Designing a nanobody against the ribosomal silencing factor RsfS

The nanobody covered a face of the bacterial ribosomal silencing factor RsfS where beta strands displayed aromatic and aliphatic side chains among acidic ones, bordered by a loop bearing a leucine and a phenylalanine. Every structure and every change in binding described here was computed, not measured.

Target sequence: MEGAILARRIVDLLADRQAEDILLLDIGKVTLFADYFVIASAETTRQMRALCDALDSELAKDGITPYGREGEPDSGWILLDLGDVIVHIFAPDERNFYDLEGLYRAATPVVRIQ

Starting nanobody: QVQLQESGGGLVQAGGSLRLSCAASGRIGSNYFMGWFRKAPGKEREFVAAIRLSIPRIYYADSVKGRFAFSRDNAKNTVYLQMNSLKPEDTAVYYCVAMSILTLLLGLGSDSQYWGQGTQVTVSS

A model of the two together, with the target as the first chain:
């Protein structure tokens, strides 16, 4: 699956599972090592874990398995490595604190779902 | 624990070629990049080339594109850098590195990176 198509599918899956403040960033001009960030908020550790499990399950139907995972639900930040697409699921406070959107302010916003 | 061992450096005339090797001992996670950085005297370390271990995607610095070729032997847990059309400005210590995506993209997770001791490449004019 192409990176742009995968990124938009992740956005749709997260929105269907009621993740909040979903942002798709095109980072391909900012870094060599990935093409997209998908950033979303989850209000609880349980929701954060459920979102990750749902992504794993739904992407497996397309033959897509995450290459890796960083962070823990109780730390408020999980990174899911899908290759060209990197998914970040944050608790709201950690999202504001780490401010990846500011770190990557040169990137192009493609989709935002509040 | 991962250890990285470089080999293949040396002295070569401009226009010549060298092949660097880096063997990894121990298991490197699938979400890691493995590749090469170089350090020339009086300059900052610079990225040269890397592969994502989980996918066959190879990345090159603009300064080496078309001249250097990266390859991997999964059975030997080894990566190679074929360096052709070498120039004096390629003179540097070349370091094999393995880094997680978190470290590479975000500068976090300092325990998620491994560096070899380096191998000297000297290109004479």
């Amino acid at each position: 699956m192409e990176g742009a198509i995968l990124a938009r599918r992740i956005v749709d899956l997260l929105a269907d599972r009621q993740a909040e403040d979903i942002l798709l960033l095109d980072i391909g001009k900012v870094t060599l090592f990935a093409d997209y960030f998908v950033i979303a908020s989850a209000e609880t550790t349980r929701q954060m874990r459920a979102l990750c499990d749902a992504l794993d399950s739904e992407l497996a139907k397309d033959g897509i398995t995450p290459y890796g995972r960083e962070g823990e639900p109780d730390s408020g930040w999980i990174l899911l490595d899908l290759g060209d697409v990197i998914v970040h699921i944050f608790a709201p406070d950690e999202r504001n604190f780490y401010d990846l959107e500011g770190l990557y302010r040169a990137a192009t916003p493609v989709v935002r779902i509040q | 624990q991962v250890q990285l061992q470089e080999s293949g450096g040396g002295l070569v005339q401009a226009g010549g070629s060298l092949r660097l090797s880096c063997a990894a001992s121990g298991r490197i996670g699938s979400n890691y990049f493995m590749g090469w950085f170089r350090k020339a005297p009086g300059k900052e370390r610079e990225f040269v080339a890397a592969i994502r271990l989980s996918i066959p995607r190879i990345y090159y610095a603009d300064s080496v594109k078309g001249r250097f070729a990266f390859s991997r032997d999964n059975a030997k847990n080894t990566v190679y850098l074929q360096m052709n059309s070498l120039k004096p400005e390629d003179t540097a210590v070349y370091y094999c590195v393995a880094m997680s995506i978190l470290t590479l993209l975000l500068g976090l997770g300092s325990d998620s990176q491994y560096w070899g001791q380096g191998t000297q490449v000297t290109v004479s004019s």

Residues are numbered sequentially along each chain, without an antibody scheme, and all mutations were in the binder. At the start, its CDR3 laid I101, L102, L104, L105, L106 and L108 across a patch that included target F33, F37, W77, L79 and I86. The binder's own F33, F47 and Y59 gathered around the target loop carrying L32 and F33. In CDR2, R52 formed a salt bridge with target D81, and R57 did so with target D35 and D84.

Trial 1. The I101L and L108A variant was predicted to bind about as tightly as the starting design, which remained the running best. Residue 101 traded target L79 and I86 for D81, the short A108 no longer reached target W77, and binder L102 lost touch with target E70. Those contacts may have been dispensable, or the two mutations may have offset each other.

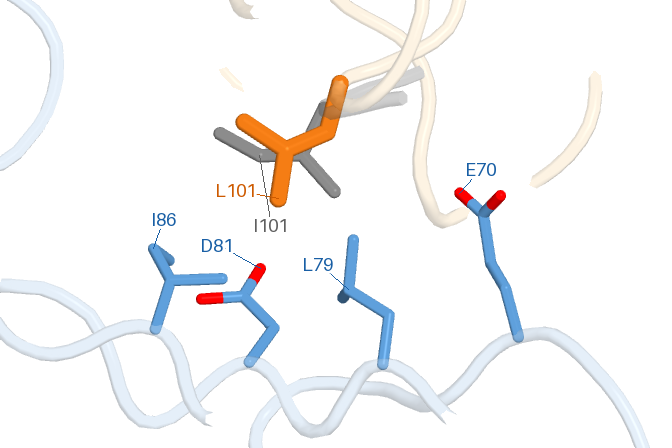
I101L is shown with target E70, L79, D81 and I86, with the old side chain gray, the new one orange and target residues blue. Throughout, dashed lines are the polar contacts of just the one model drawn; the text counts only contacts that most of the models share.

Trial 2. The S54Y, Y59R and L106I variant was computed to be a far weaker binder than the running best. Binder S54 had rested against target Y67, Y59 against target L32 and F33, and L106 against target W77. The variant could not be placed reliably, so its contacts were unknown. A charged arginine beside the hydrophobic loop was one plausible cost.

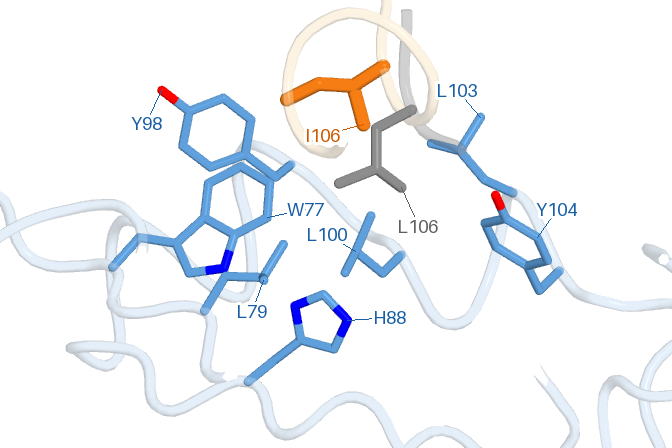
L106I is shown among target W77, L79, Y98, L100 and Y104.

Trial 3. When the binder took on F33Y and R57I, its predicted engagement with the target was impaired. The first mutation added a hydroxyl to a ring that had touched target F33, and the second removed the charge paired with target D35 and D84. No dependable model of the complex emerged to show which mattered.

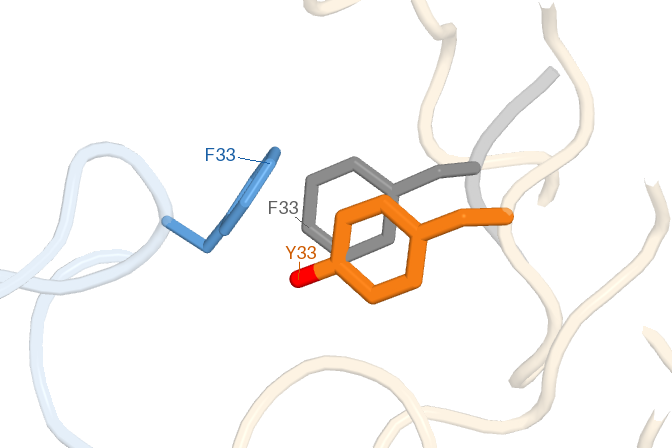
The binder's F33Y is shown beside target F33.

Trial 4. When S54D, I55V and L105G were applied, predicted binding went down sharply. Binder S54 and I55 had leaned on target Y67, while L105 had lain against target T31, F33 and F37, its backbone hydrogen-bonded to target Y104. The new arrangement was uncertain, but glycine would have removed that hydrophobic bulk and loosened CDR3, which may have contributed.

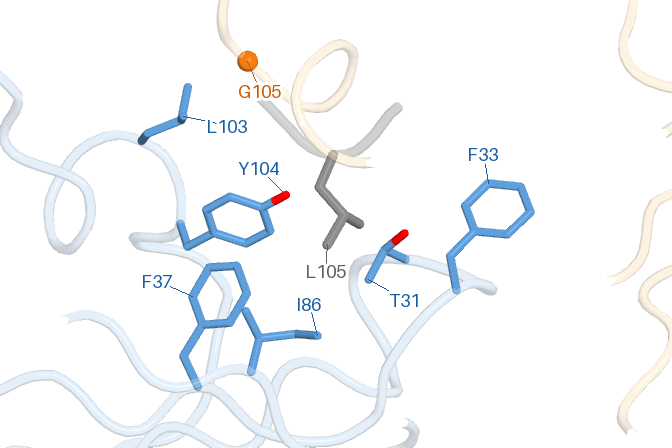
L105G is overlaid on the earlier design's pose, near target T31, F33, F37 and Y104.

Trial 5. With S54A, I101L and L102K, the modelled association improved, and this variant became the running best. A54 stayed against target Y67, and L101 touched target D81 as well as L79 and I86. K102 kept the leucine's contacts with target E70 and W77, added L79, and hydrogen-bonded to the W77 backbone. The backbones of binder 101 and 102 also bonded to target E70. Lysine can lay its methylenes against a ring while its tip reaches a carbonyl, which may have suited this site, although no mutation was tested alone.

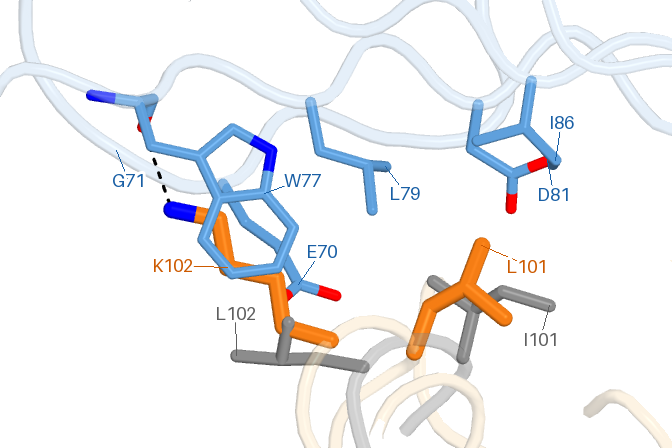
L102K and I101L are shown with target E70, W77, L79, D81 and I86.

Trial 6. The L101R and K102M variant was predicted to bind far less tightly than the running best. No trustworthy placement was found for it. Arginine brought a long, charged side chain to where leucine had met target L79, D81 and I86, and methionine lacked an amino group to offer the backbone of target W77. Either could have been costly.

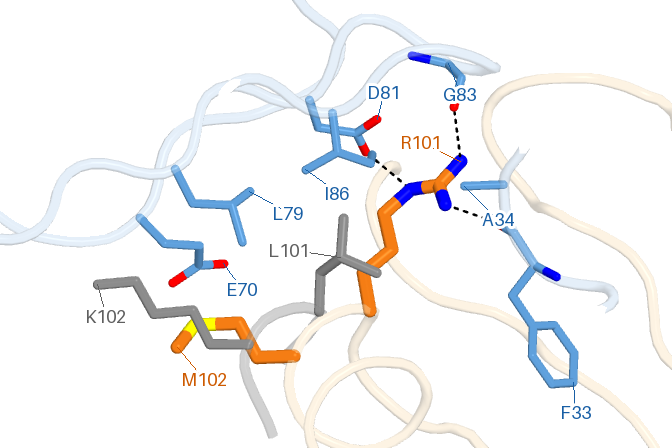
L101R and K102M are shown near target E70, L79, D81 and I86.

Trial 7. The S100T and L106F variant was a stronger binder in the prediction, and both mutations were carried forward. T100 kept the serine's hydrogen bond to target E70 and also nestled against that residue. Where L106 had touched target W77 and Y98, F106 reached target F37, W77, H88, L100 and Y104, and binder L105 picked up target F33. The larger ring seemed to fill the largely aromatic space between strands and helix, though the threonine may have shared the credit.

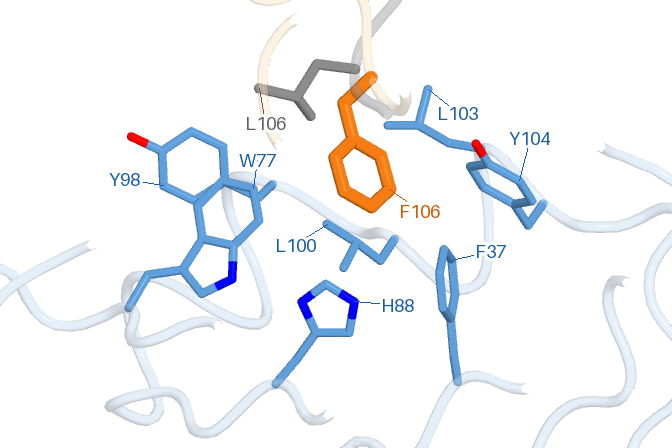
L106F is shown among target F37, W77, H88, Y98, L100 and Y104.

Trial 8. When the binder took on R52M, R57I and L105T, its computed engagement was severely impaired. R52 had paired with target D81 and hydrogen-bonded to the backbone of target F33 and G83, while R57 had paired with target D84. Neither nonpolar replacement could do that, and threonine offered less hydrophobic surface to target F33 and F37. With no reliable structure, these remained possible causes only.

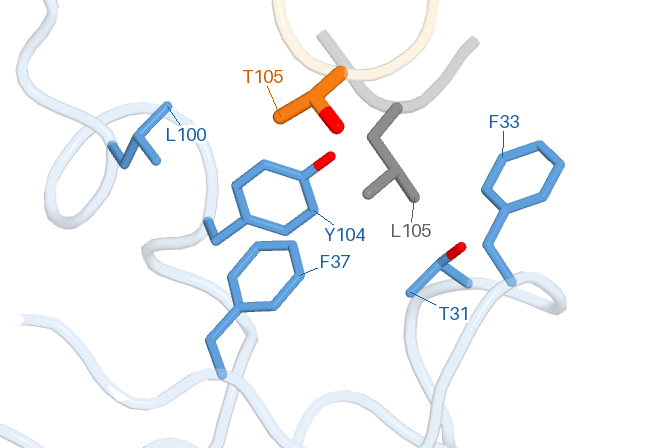
L105T is shown with target T31, F33, F37, L100 and Y104.

Trial 9. When R57Q and T103V were applied, predicted binding went up, giving a new running best. Q57 gave up the salt bridge to target D84, and residue 103 had no lasting contact before or after. The contacts did not explain the gain, but that salt bridge was evidently dispensable here.

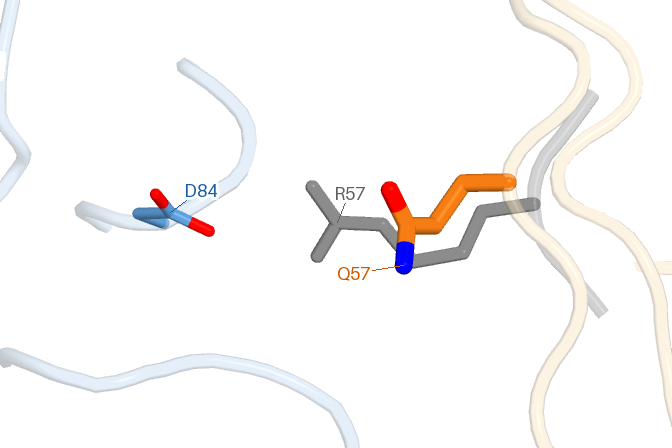
R57Q is shown beside target D84.

Trial 10. With L101K and K102I, the modelled association deteriorated badly. K101 left target L79, formed a salt bridge with target D81 and hydrogen-bonded to the backbone of target F33 and G83. Binder R52 lost those same backbone bonds, so the lysine appeared to compete for partners already taken. Meanwhile I102 lacked the bond to the backbone of target W77, and binder F33 parted from target F33. The new salt bridge looked attractive only until these losses were considered.

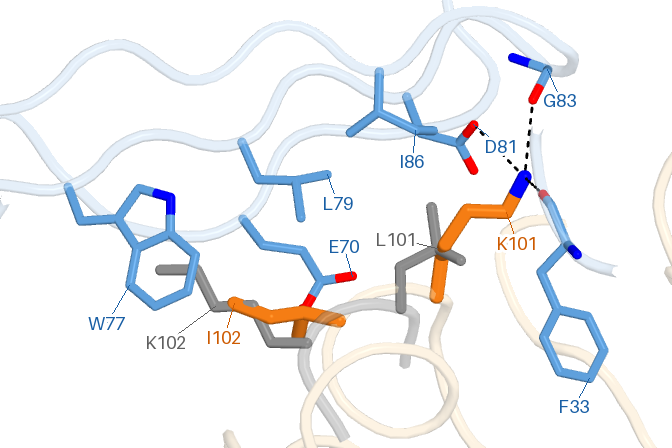
L101K and K102I are shown with target F33, E70, W77, D81 and G83.

Trial 11. The R52G and L104R variant was expected to bind much less tightly than the running best. Glycine removed the side chain that had held target D81 and the nearby backbone, while arginine put a charge where leucine had covered target F33. Both seemed poor matches, but the binder's position was too uncertain to say more.

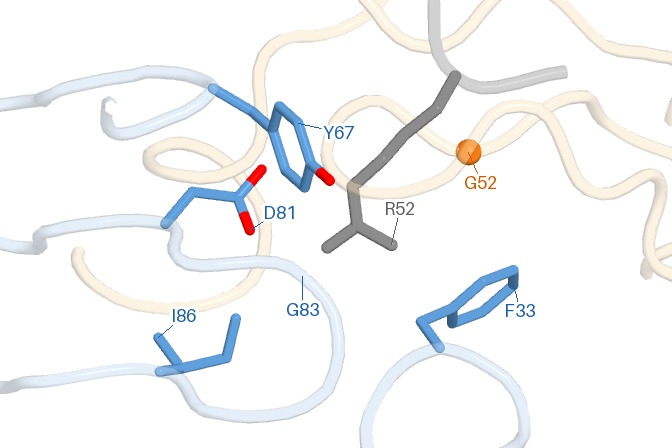
R52G is overlaid on the earlier design's pose, near target F33, D81 and G83.

Trial 12. The S30D, F33I and R52G variant was predicted to be a far weaker binder. None of the new residues held a steady contact, whereas S30 had grazed target Y67, binder F33 had met target F33, and R52 had tied together target F33, D81 and G83. Binder A54 also lost target Y67, and L105 lost target T31, suggesting that the loosening spread beyond the mutated sites.

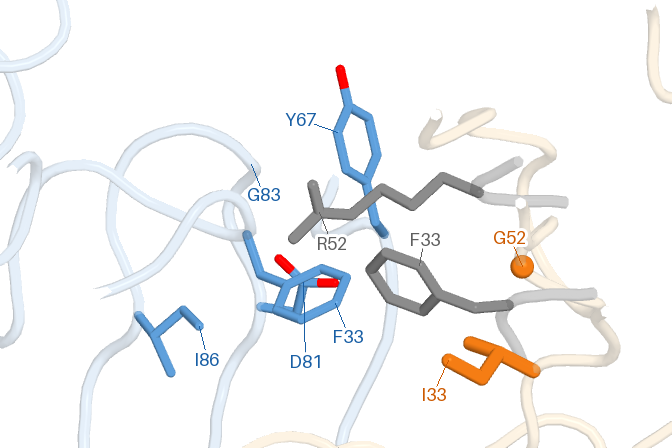
R52G and F33I are shown with target F33, Y67, D81 and G83.

Trial 13. When the binder took on L105F and L108P, its predicted engagement was enhanced, and both mutations joined the running best. F105 retained target F33, F37 and the backbone bond to target Y104, exchanging target T31 for A34 and I86. P108 let go of target W77 and Y98. Elsewhere, binder N31, I55 and F106 gained target G68, G83 and Y98 respectively, while F106 lost target F37 and H88, and T100 its hydrogen bond to target E70. The new ring may have fitted the hydrophobic patch better, or proline may have stiffened CDR3 helpfully.

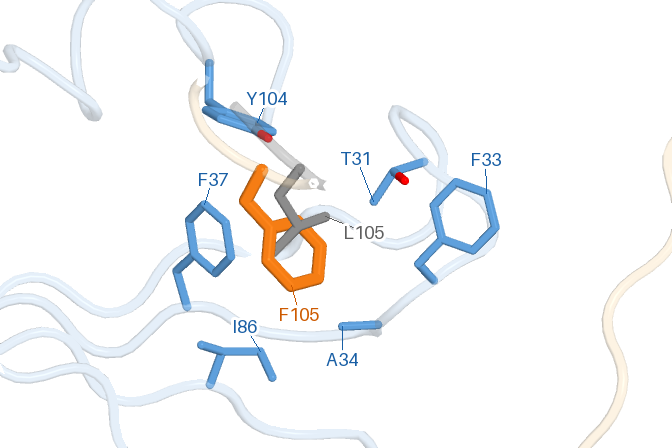
L105F is shown among target T31, F33, A34, F37, I86 and Y104.

Trial 14. When F33L and L104F were applied, computed binding went down. Both positions still touched target F33, which binder R52 now also leaned on. Binder F105 settled against target Y104 but left A34, and binder N31 and I55 lost target G68 and G83. Swapping the ring and the branched chain preserved hydrophobic character, so the difference probably lay in shape.

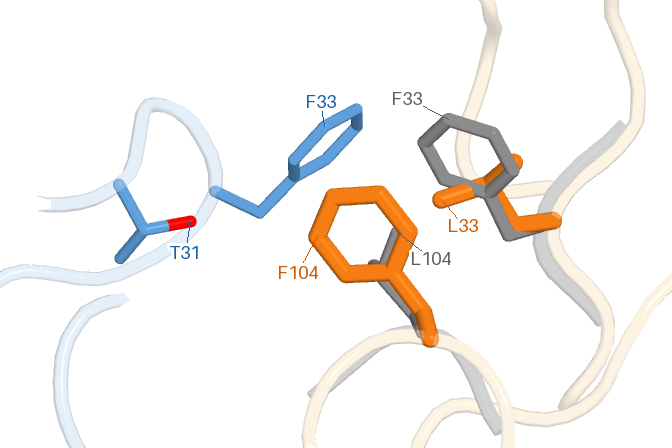
L104F and F33L are shown beside target T31 and F33.

Trial 15. With Y32F, P56G and D111G, the predicted association improved, and the variant became the running best. Positions 32 and 56 had no persistent target contact in either form, and binder I55 lost target G83. D111, however, had sat close to target E70, another negative charge. Relief of that repulsion was a reasonable explanation, though effects of any of these mutations on loop shape could not be excluded.

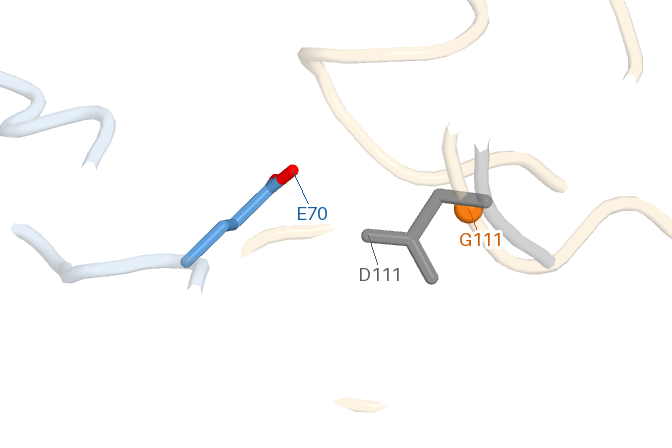
D111G is shown near target E70.

Trial 16. The R52P and T100L variant was modelled as binding far less tightly than the running best. Proline could not reproduce the arginine's bonds to target D81, F33 and G83, and leucine placed a bulkier, nonpolar group where threonine had met target E70. The complex had no well-defined geometry, so the two effects could not be separated.

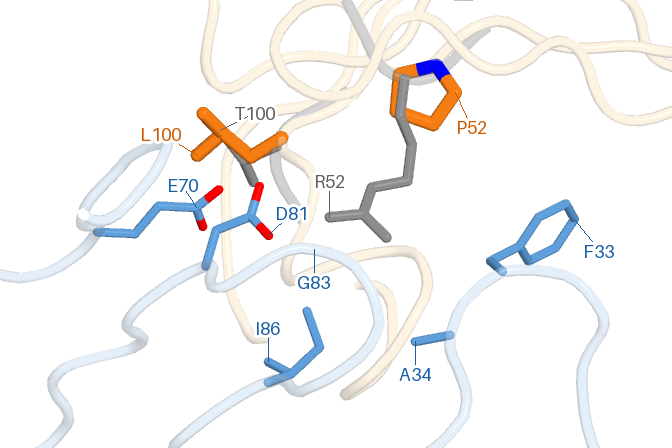
R52P and T100L are overlaid on the earlier design's pose, near target F33, E70, D81 and G83.

Trial 17. The L101I and F105T variant was predicted to be a much weaker binder than the running best. I101 kept the leucine's partners and added target F33. T105 held target F37 and Y104 and reached L100, but gave up target F33, A34 and I86. Binder F47 also lost target F33, although R52 settled against target G83 and T100 regained its hydrogen bond to target E70. Since isoleucine had been tolerated at 101 in the starting design, loss of the ring at 105 seemed the likelier cause.

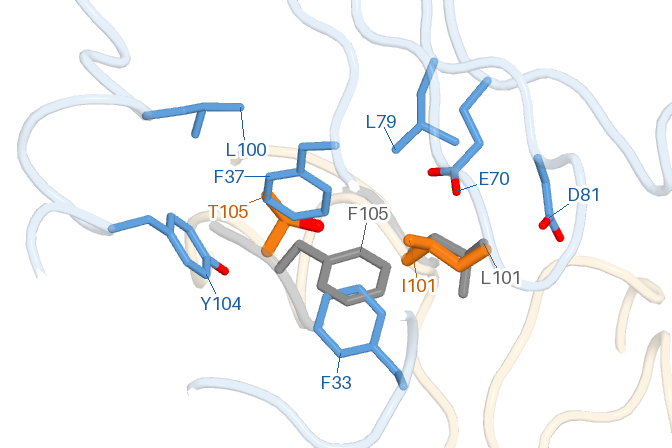
F105T and L101I are shown with target F33, F37, L79, D81, L100 and Y104.

The best design overall came from trial 15. It carried Y32F, S54A, P56G, R57Q, S100T, I101L, L102K, T103V, L105F, L106F, L108P and D111G, and was predicted to bind far better than the start, with a confidently modelled interface.

Final nanobody: QVQLQESGGGLVQAGGSLRLSCAASGRIGSNFFMGWFRKAPGKEREFVAAIRLAIGQIYYADSVKGRFAFSRDNAKNTVYLQMNSLKPEDTAVYYCVAMTLKVLFFGPGSGSQYWGQGTQVTVSS

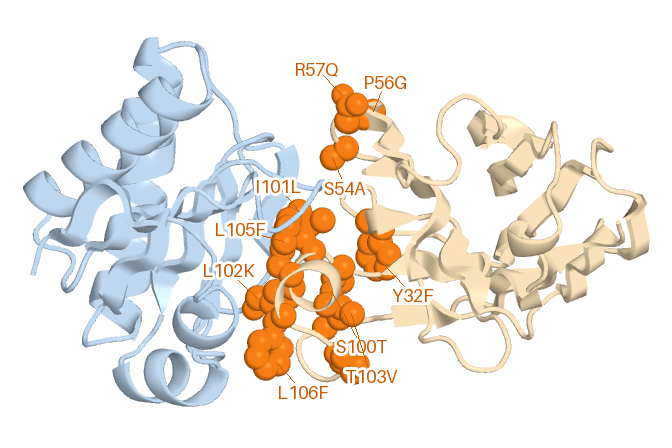
The whole final complex is shown with the target pale blue, the binder pale orange and side chains that differ from the start as orange spheres.

The predictions favored a hydrophobic CDR3 supported by well-placed polar bonds, although mutations always came in groups and individual roles remained inferences. The preferred CDR3 had phenylalanine at 105 against target F33, A34, F37 and I86, and another at 106 against target W77, Y98 and L100. Leucine at 101 covered target L79, lysine at 102 lay along target W77 and bonded to its backbone, and both residues met target E70 through their main chains, beside a threonine at 100. Outside CDR3, the predictions favored arginine at 52 for target D81 and the neighboring backbone, alanine at 54 and isoleucine at 55 against target Y67, and aromatic rings at 33, 47 and 59, which joined binder L104 around target F33.

The changes to avoid, by the same predictions, were replacing binder R52 or F33, shrinking 105 to glycine or threonine, putting a positive charge at 59, 101 or 104, and probably leaving an acid at 111 near target E70. The binder could do without the salt bridge from 57 and the contacts from 108.